The starting design is a 63-residue minibinder that rests its second and third helices against a helical face of its target, a DUF305 domain-containing protein from Pseudomonas.

Starting design: SDDLQEKYRFFKGLFMEFMEENPDLDDGDEIYDFAMDYFRENAPQFSEEDKISFVSKFILKYQ

Target: MIKKFLACTSLGTVLLAGLAPLSFAANNDAHSAYTGKNSQNKAASSAMSGAASDEYEKAMQKMNQGMMKGMTSDPSESWARMMVEHHQGAIDMSQIVLKNTDDPTIKQMAEKTIKDQTADVAKLKAWLSKH

Folding the sequences together gives this model.
Amino acid sequence: MIKKFLACTSLGTVLLAGLAPLSFAANNDAHSAYTGKNSQNKAASSAMSGAASDEYEKAMQKMNQGMMKGMTSDPSESWARMMVEHHQGAIDMSQIVLKNTDDPTIKQMAEKTIKDQTADVAKLKAWLSKH
Amino acid sequence: SDDLQEKYRFFKGLFMEFMEENPDLDDGDEIYDFAMDYFRENAPQFSEEDKISFVSKFILKYQ
């Protein structure tokens, strides 16, 4: 029982938590600490695959917009609605990497993320349908 | 596009058949694994990535 609960905290959820620091854009963008030198690193990343970069940006925008729209006056409902959108974003980004990677470790992690996050979203939606 | 619409209809029909054949499945991990096995057996012409995408989509749509 206890070991199964530890397994339910999947690596996919941890990977999504790693994207949370990117949501500090309001603070960093408003003060803009980066210069043209920082833009060089972004340009190199975008040159890797333009189609994949566009898909990641769309998935992130959809996720952020959905999470903001999910908030209500009830903390539990807000959390469940936000986590539906957050996990859908992880599913979307994982599907993108599966089309764009040859690395077997990344493929395995992305497939597990999609499976685990799909099951979790189904549970969250079931809770939301009752409340 | 037309290709995506045809693919969507094909996998939707296949998922509905899977659910009809497995009416007692209620665990999300089992549904995912059994649906993937069903798609691999009945849609070998499509990529693994397509199967994964549509299994996730239809579980979340029809769960």

From helix 2, binder Tyr32 packs against target Lys115, and Asp33 forms a salt bridge with the same lysine. Helix 3 lays Glu49, Ile52, Ser56, Ile59 and Leu60 along a surface running from target Leu98 past Thr118 to Lys125. Throughout, residues numbered up to 63 are the binder's, and higher numbers are the target's. All structures and outcomes here are computed predictions, not laboratory measurements. Each variant is made from, and compared with, the best design so far, called the incumbent.

## Variant 1

Q: Ile52 nestles against target Leu98, Glu111 and Ile114. What does Ile52 to Asn do?

A: The modelled interaction gets much weaker, and no reliable pose emerges. A polar amide probably suits the greasy Leu98 and Ile114 poorly. Ile52 stays.

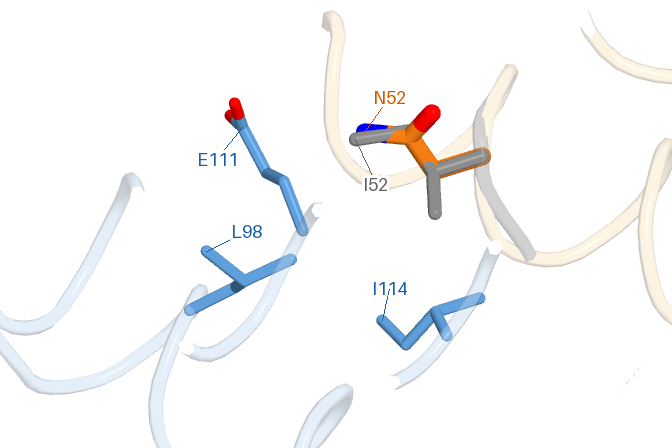
Ile52 to Asn, overlaid on the incumbent's pose, with the old side chain gray, the new one orange, and target Leu98, Glu111 and Ile114 blue. Each close-up shows one of several predicted models, with close polar atoms joined by dashes; only those that persist from model to model count as bonds in the text.

## Variant 2

Q: Tyr32 touches target Lys115, and Ile59 touches Thr118. What follows from Tyr32 to Leu with Ile59 to Met?

A: This variant is predicted to bind far more weakly and is dropped. Its placement is uncertain. Losing either the aromatic ring or isoleucine's branched shape could be responsible.

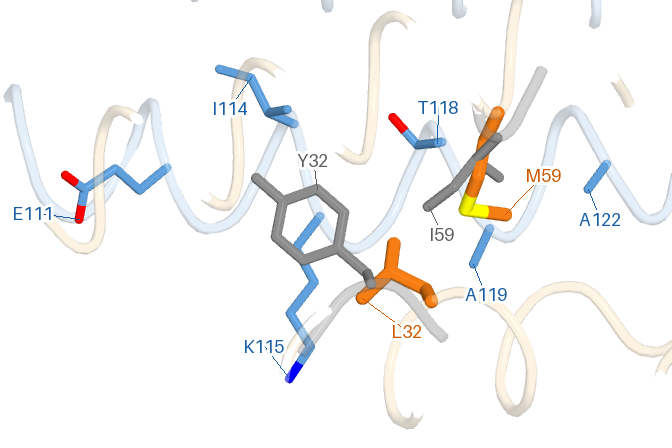
Tyr32 to Leu and Ile59 to Met, near target Lys115 and Thr118.

## Variant 3

Q: Ser56 hydrogen-bonds to target Thr118, which Ile59 also contacts. How does Ser56 to Ile with Ile59 to Gly fare?

A: Predicted binding is much weaker, with no dependable pose, so the incumbent stands. Isoleucine lacks serine's hydroxyl, while glycine removes packing surface and tends to loosen helices; either may matter.

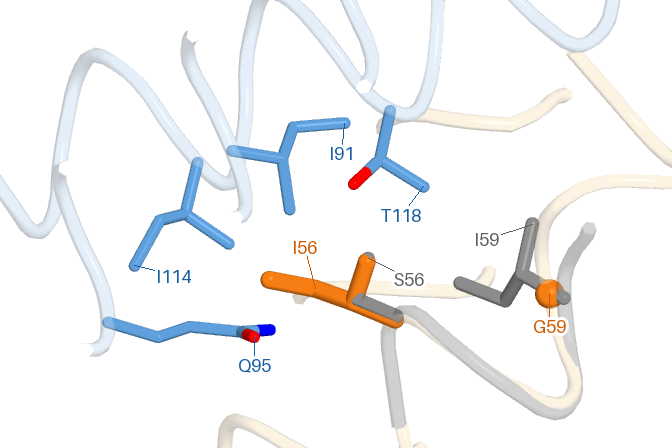
Ser56 to Ile and Ile59 to Gly, overlaid on the incumbent's pose near target Ile114 and Thr118.

## Variant 4

Q: Asp29 only grazes target Ala119, as Ser53 does Gln95. What comes of Asp29 to Trp with Ser53 to Tyr?

A: The modelled interaction weakens sharply, and neither replacement is kept. The binder cannot be placed with confidence, perhaps because one or both large rings fail to fit.

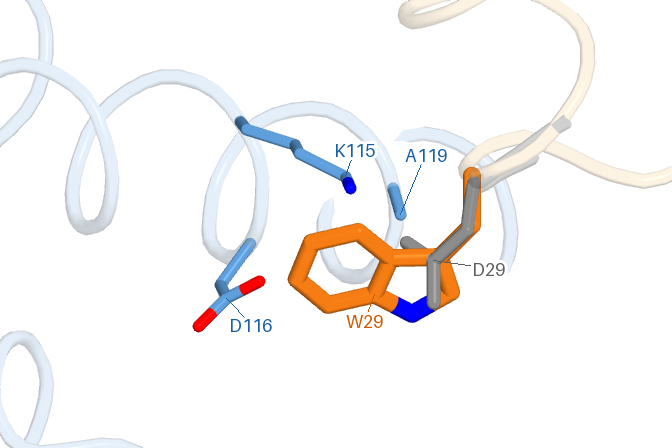
Asp29 to Trp, overlaid on the incumbent's pose near target Lys115, Asp116 and Ala119.

## Variant 5

Q: Glu49 lies against target Leu98. What is the effect of Glu49 to Tyr?

A: The variant is predicted to bind more weakly, so Glu49 remains. Without a trustworthy pose the reason is unclear, though glutamate's charge may suit the target's nearby lysines.

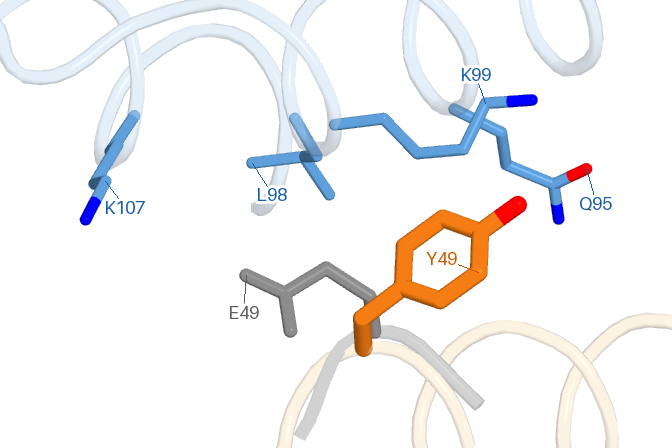
Glu49 to Tyr, with target Leu98, Lys99 and Lys107.

## Variant 6

Q: Gly28 scarcely reaches target Ala119, and Ser53 just brushes Gln95. What happens with Gly28 to Pro and Ser53 to Phe?

A: The modelled interaction gets much stronger, and this becomes the incumbent. Pro28 packs against Ala119, Ala122 and Lys123, Phe53 rests on Gln95, and binder Asp29 gains a salt bridge to Lys123. Both replacements plausibly fill unused space, and proline may also steady the start of helix 2, but their contributions cannot be separated.

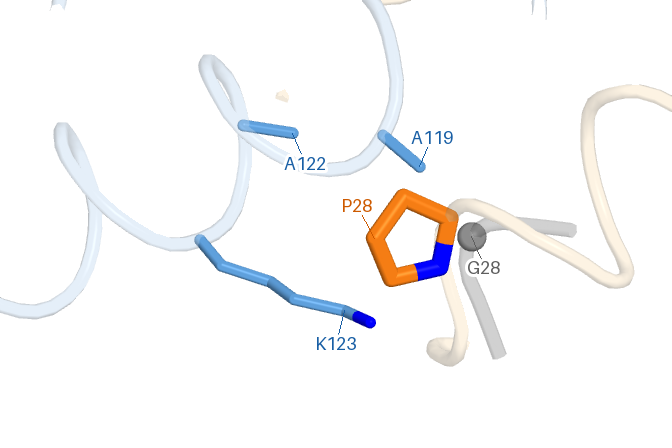
Gly28 to Pro, with target Ala119, Ala122 and Lys123.

## Variant 7

Q: Asp29 pairs with target Lys123 but sits near the like-charged Asp116, while Tyr32 now touches Lys115 and Thr118. What about Asp29 to Phe with Tyr32 to Trp?

A: Predicted binding is about the same, and the incumbent holds. In a shifted pose, Phe29 meets Asp116, Ala119 and Lys123, and Trp32 covers Ile114, Lys115 and Thr118. Added packing and relief from repulsion may offset the lost salt bridge.

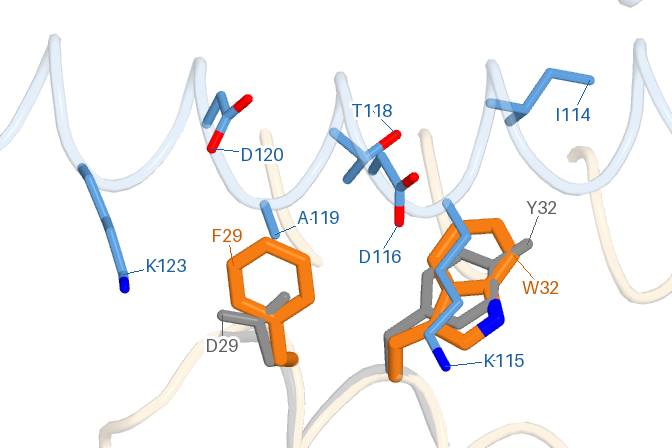
Asp29 to Phe and Tyr32 to Trp near target Lys115, Asp116 and Lys123, with the incumbent overlaid on the new pose.

## Variant 8

Q: Tyr32 leans on target Lys115 and Thr118, and Phe53 on Gln95. How does Tyr32 to Asn with Phe53 to Ala compare?

A: The modelled interaction gets weaker, so both rings stay. Asn32 reaches only Lys115, while Ala53 still meets Gln95. Elsewhere, Pro28 loses Lys123 and Leu60 gains Ala122. The smaller side chains probably bury less surface, though neither can be singled out.

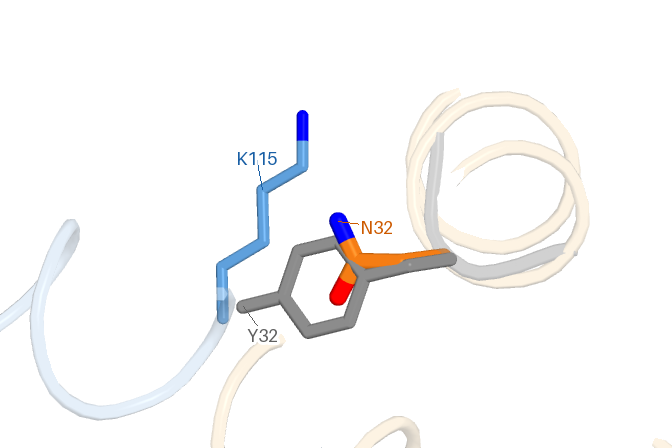
Tyr32 to Asn beside target Lys115, with the incumbent overlaid on the new pose.

## Variant 9

Q: Asp33 forms a salt bridge with target Lys115. Leu60 contacts Thr118 and Val121 and has a backbone hydrogen bond with Lys125. What results from Asp33 to Glu with Leu60 to Gln?

A: Far weaker binding is predicted, and the pair is discarded. Glu33 hardly contacts Lys115. Gln60 keeps the backbone bond and hydrogen-bonds to Gln88 but gives up leucine's packing, while Asp29 gains contact with Ala119. The lost salt bridge, the lost packing or both likely outweigh these gains.

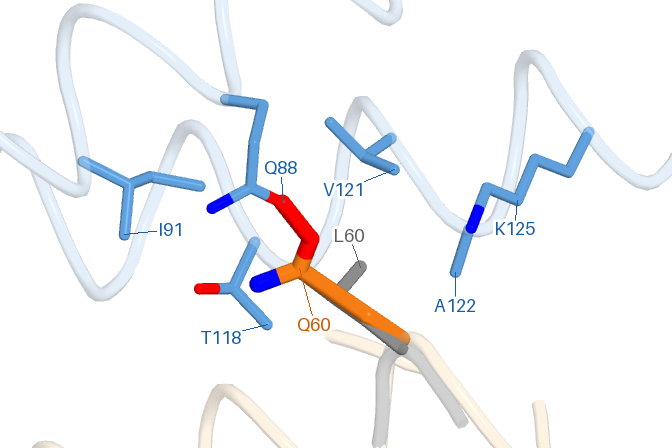
Leu60 to Gln, with target Gln88, Thr118, Val121 and Lys125.

## Variant 10

Q: The ring of Tyr32 sits against target Lys115 and Thr118. What does Tyr32 to Arg bring?

A: It makes the modelled interaction much weaker, leaving no convincing pose. A positive charge beside Lys115 is probably repelled, whereas a ring can lie along the lysine's carbon chain. Tyr32 is retained.

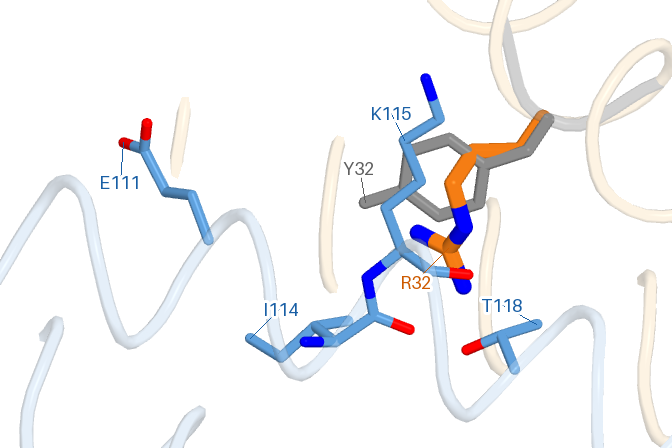
Tyr32 to Arg, overlaid on the incumbent's pose near target Lys115 and Thr118.

## Variant 11

Q: Leu60 touches target Thr118 and Val121, with a backbone hydrogen bond to Lys125. How does Leu60 to Ile fare?

A: The variant is predicted to bind more tightly and becomes the incumbent. Ile60 packs against the same two residues, without the backbone bond. The contacts do not explain the gain; isoleucine's branching may simply fit better.

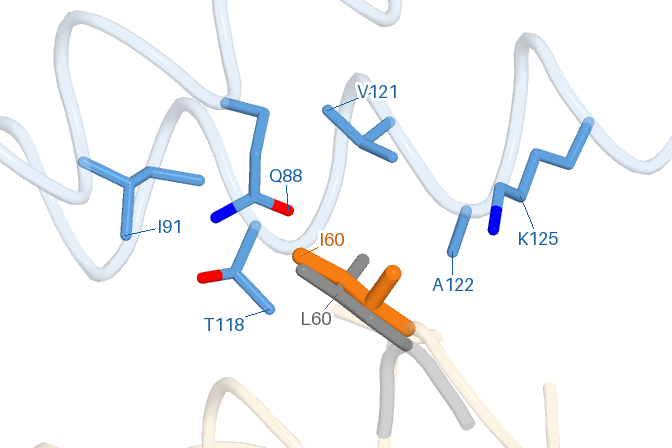
Leu60 to Ile, with target Thr118, Val121 and Lys125.

## Variant 12

Q: Ser56 both packs against target Thr118 and hydrogen-bonds to it. What follows from Ser56 to Leu?

A: The modelled interaction becomes far weaker, and the pose is uncertain. Leucine's side chain cannot make the hydrogen bond and is probably too bulky here. Ser56 stays.

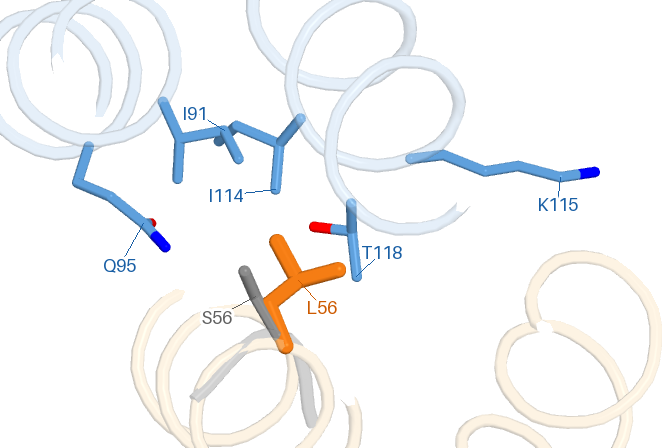
Ser56 to Leu, overlaid on the incumbent's pose near target Ile91, Ile114 and Thr118.

## Variant 13

Q: Ser56 offers its hydroxyl to target Thr118. What happens with Ser56 to Tyr?

A: This variant is predicted to bind much more weakly and is set aside. Tyr56 touches Ile91 and Thr118 without the hydrogen bond, while Ile52 loses Leu98 and Ile60 loses Thr118. The ring seems to prop helix 3 away from the target.

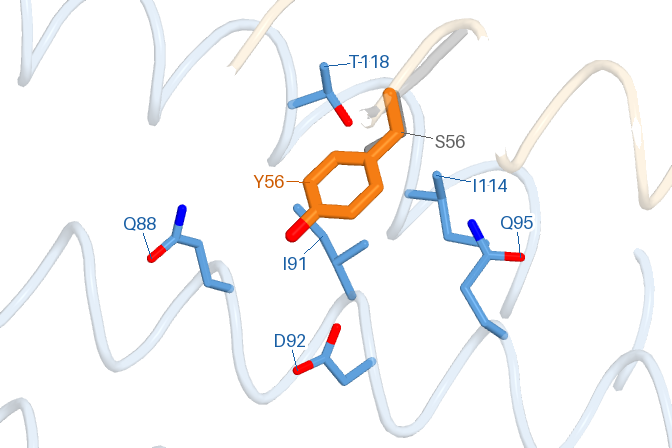
Ser56 to Tyr, with target Ile91, Gln95 and Thr118.

## Variant 14

Q: Ile60 rests on target Thr118 and Val121, and Gln63, in a loop, skims Ala122. What comes of Ile60 to Trp with Gln63 to Glu?

A: Predicted binding weakens greatly, so the incumbent remains. No pose is well supported. Tryptophan may crowd the site, but an effect of the added charge cannot be excluded.

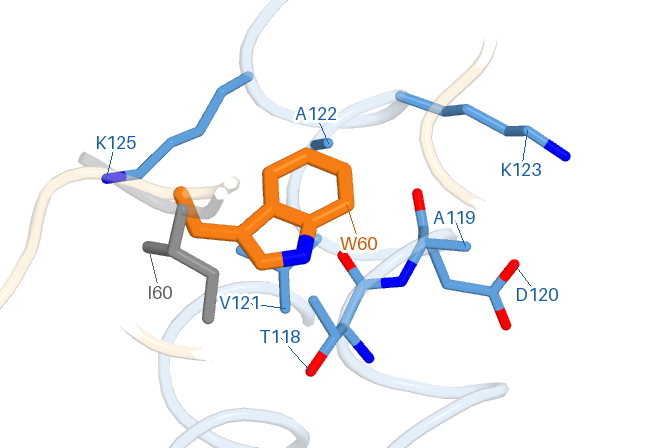
Ile60 to Trp, overlaid on the incumbent's pose near target Thr118, Val121 and Ala122.

## Variant 15

Q: Asp29 has a salt bridge to target Lys123 and lies close to Asp116. What does Asp29 to Lys do?

A: The modelled interaction gets stronger, making this the incumbent. The pose shifts, and Lys29 forms a salt bridge with Asp116 while packing against it, Lys115 and Ala119. Ile60 gains Lys125, though Pro28 loses Lys123 and Tyr32 loses Thr118. Turning repulsion into attraction, with extra packing, likely outweighs the old salt bridge.

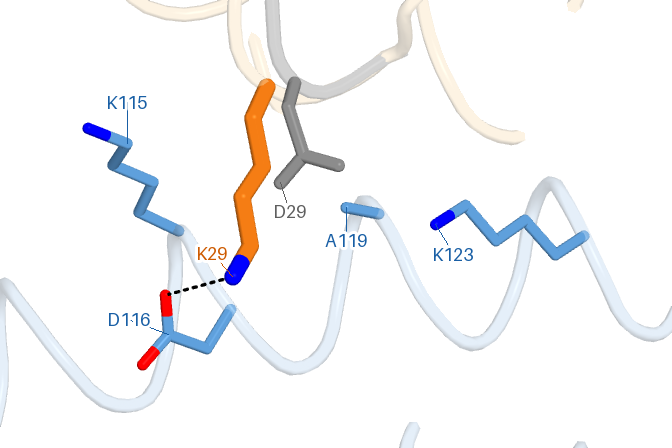
Asp29 to Lys, with target Lys115, Asp116, Ala119 and Lys123.

## Variant 16

Q: Ser56 hydrogen-bonds to target Thr118, and Ile60 contacts Thr118, Val121 and Lys125. How does Ser56 to Asn with Ile60 to Met compare?

A: The pair is predicted to bind far more weakly and is not kept. Its pose is unresolved. Asparagine may be too large to stand in for serine, or flexible methionine may pack less snugly.

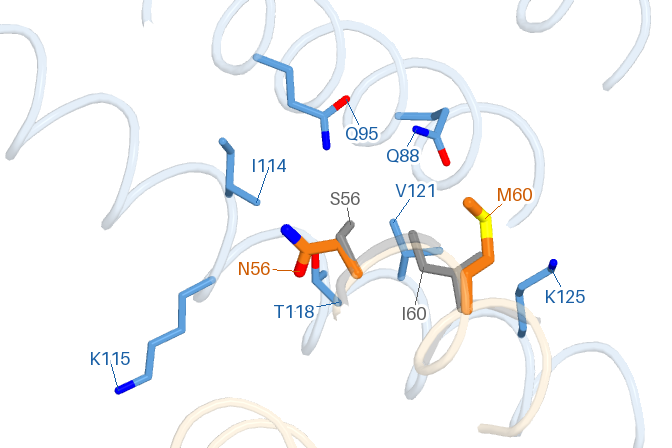
Ser56 to Asn and Ile60 to Met, overlaid on the incumbent's pose near target Thr118, Val121 and Lys125.

## What the predictions favor

The best design of the series is variant 15, which carries Gly28 to Pro, Asp29 to Lys, Ser53 to Phe and Leu60 to Ile. It is predicted to bind far more tightly than the starting design, with a confidently modelled interface.

Its sequence: SDDLQEKYRFFKGLFMEFMEENPDLDDPKEIYDFAMDYFRENAPQFSEEDKIFFVSKFIIKYQ

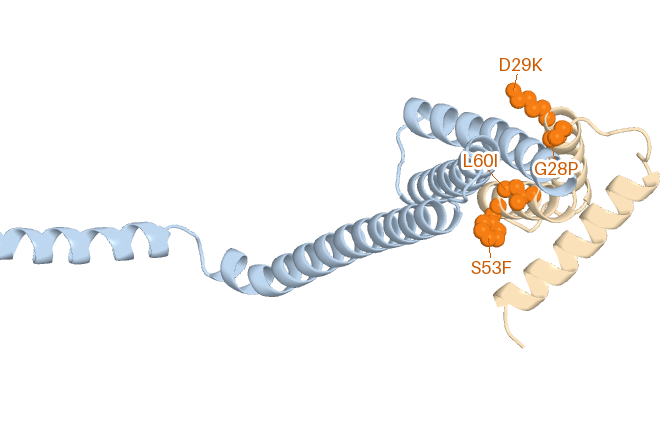
The whole final complex, with the target pale blue, the binder pale orange, and side chains that differ from the start as orange spheres.

On binder helix 2, the predictions favor complementary charges: lysine at 29 for target Asp116, and aspartate at 33 for Lys115. An aromatic ring at 32 appears to suit Lys115 too. Proline at 28, against Ala119 and Ala122, is favored jointly with phenylalanine at 53 on helix 3, against Gln95.

Along the rest of helix 3, they favor a small serine at 56 that hydrogen-bonds to Thr118, flanked by branched hydrophobic side chains: Ile52 for Leu98 and Ile114, Ile59 for Thr118, and Ile60 for Thr118 and Val121. Support for Asp33 and Ile59 is less direct, since each is replaced only alongside another residue.

The predictions argue against bulk at 56, a polar residue at 52, a positive charge at 32 and tyrosine in place of Glu49. More tentatively, they disfavor long, bulky or polar side chains at 60.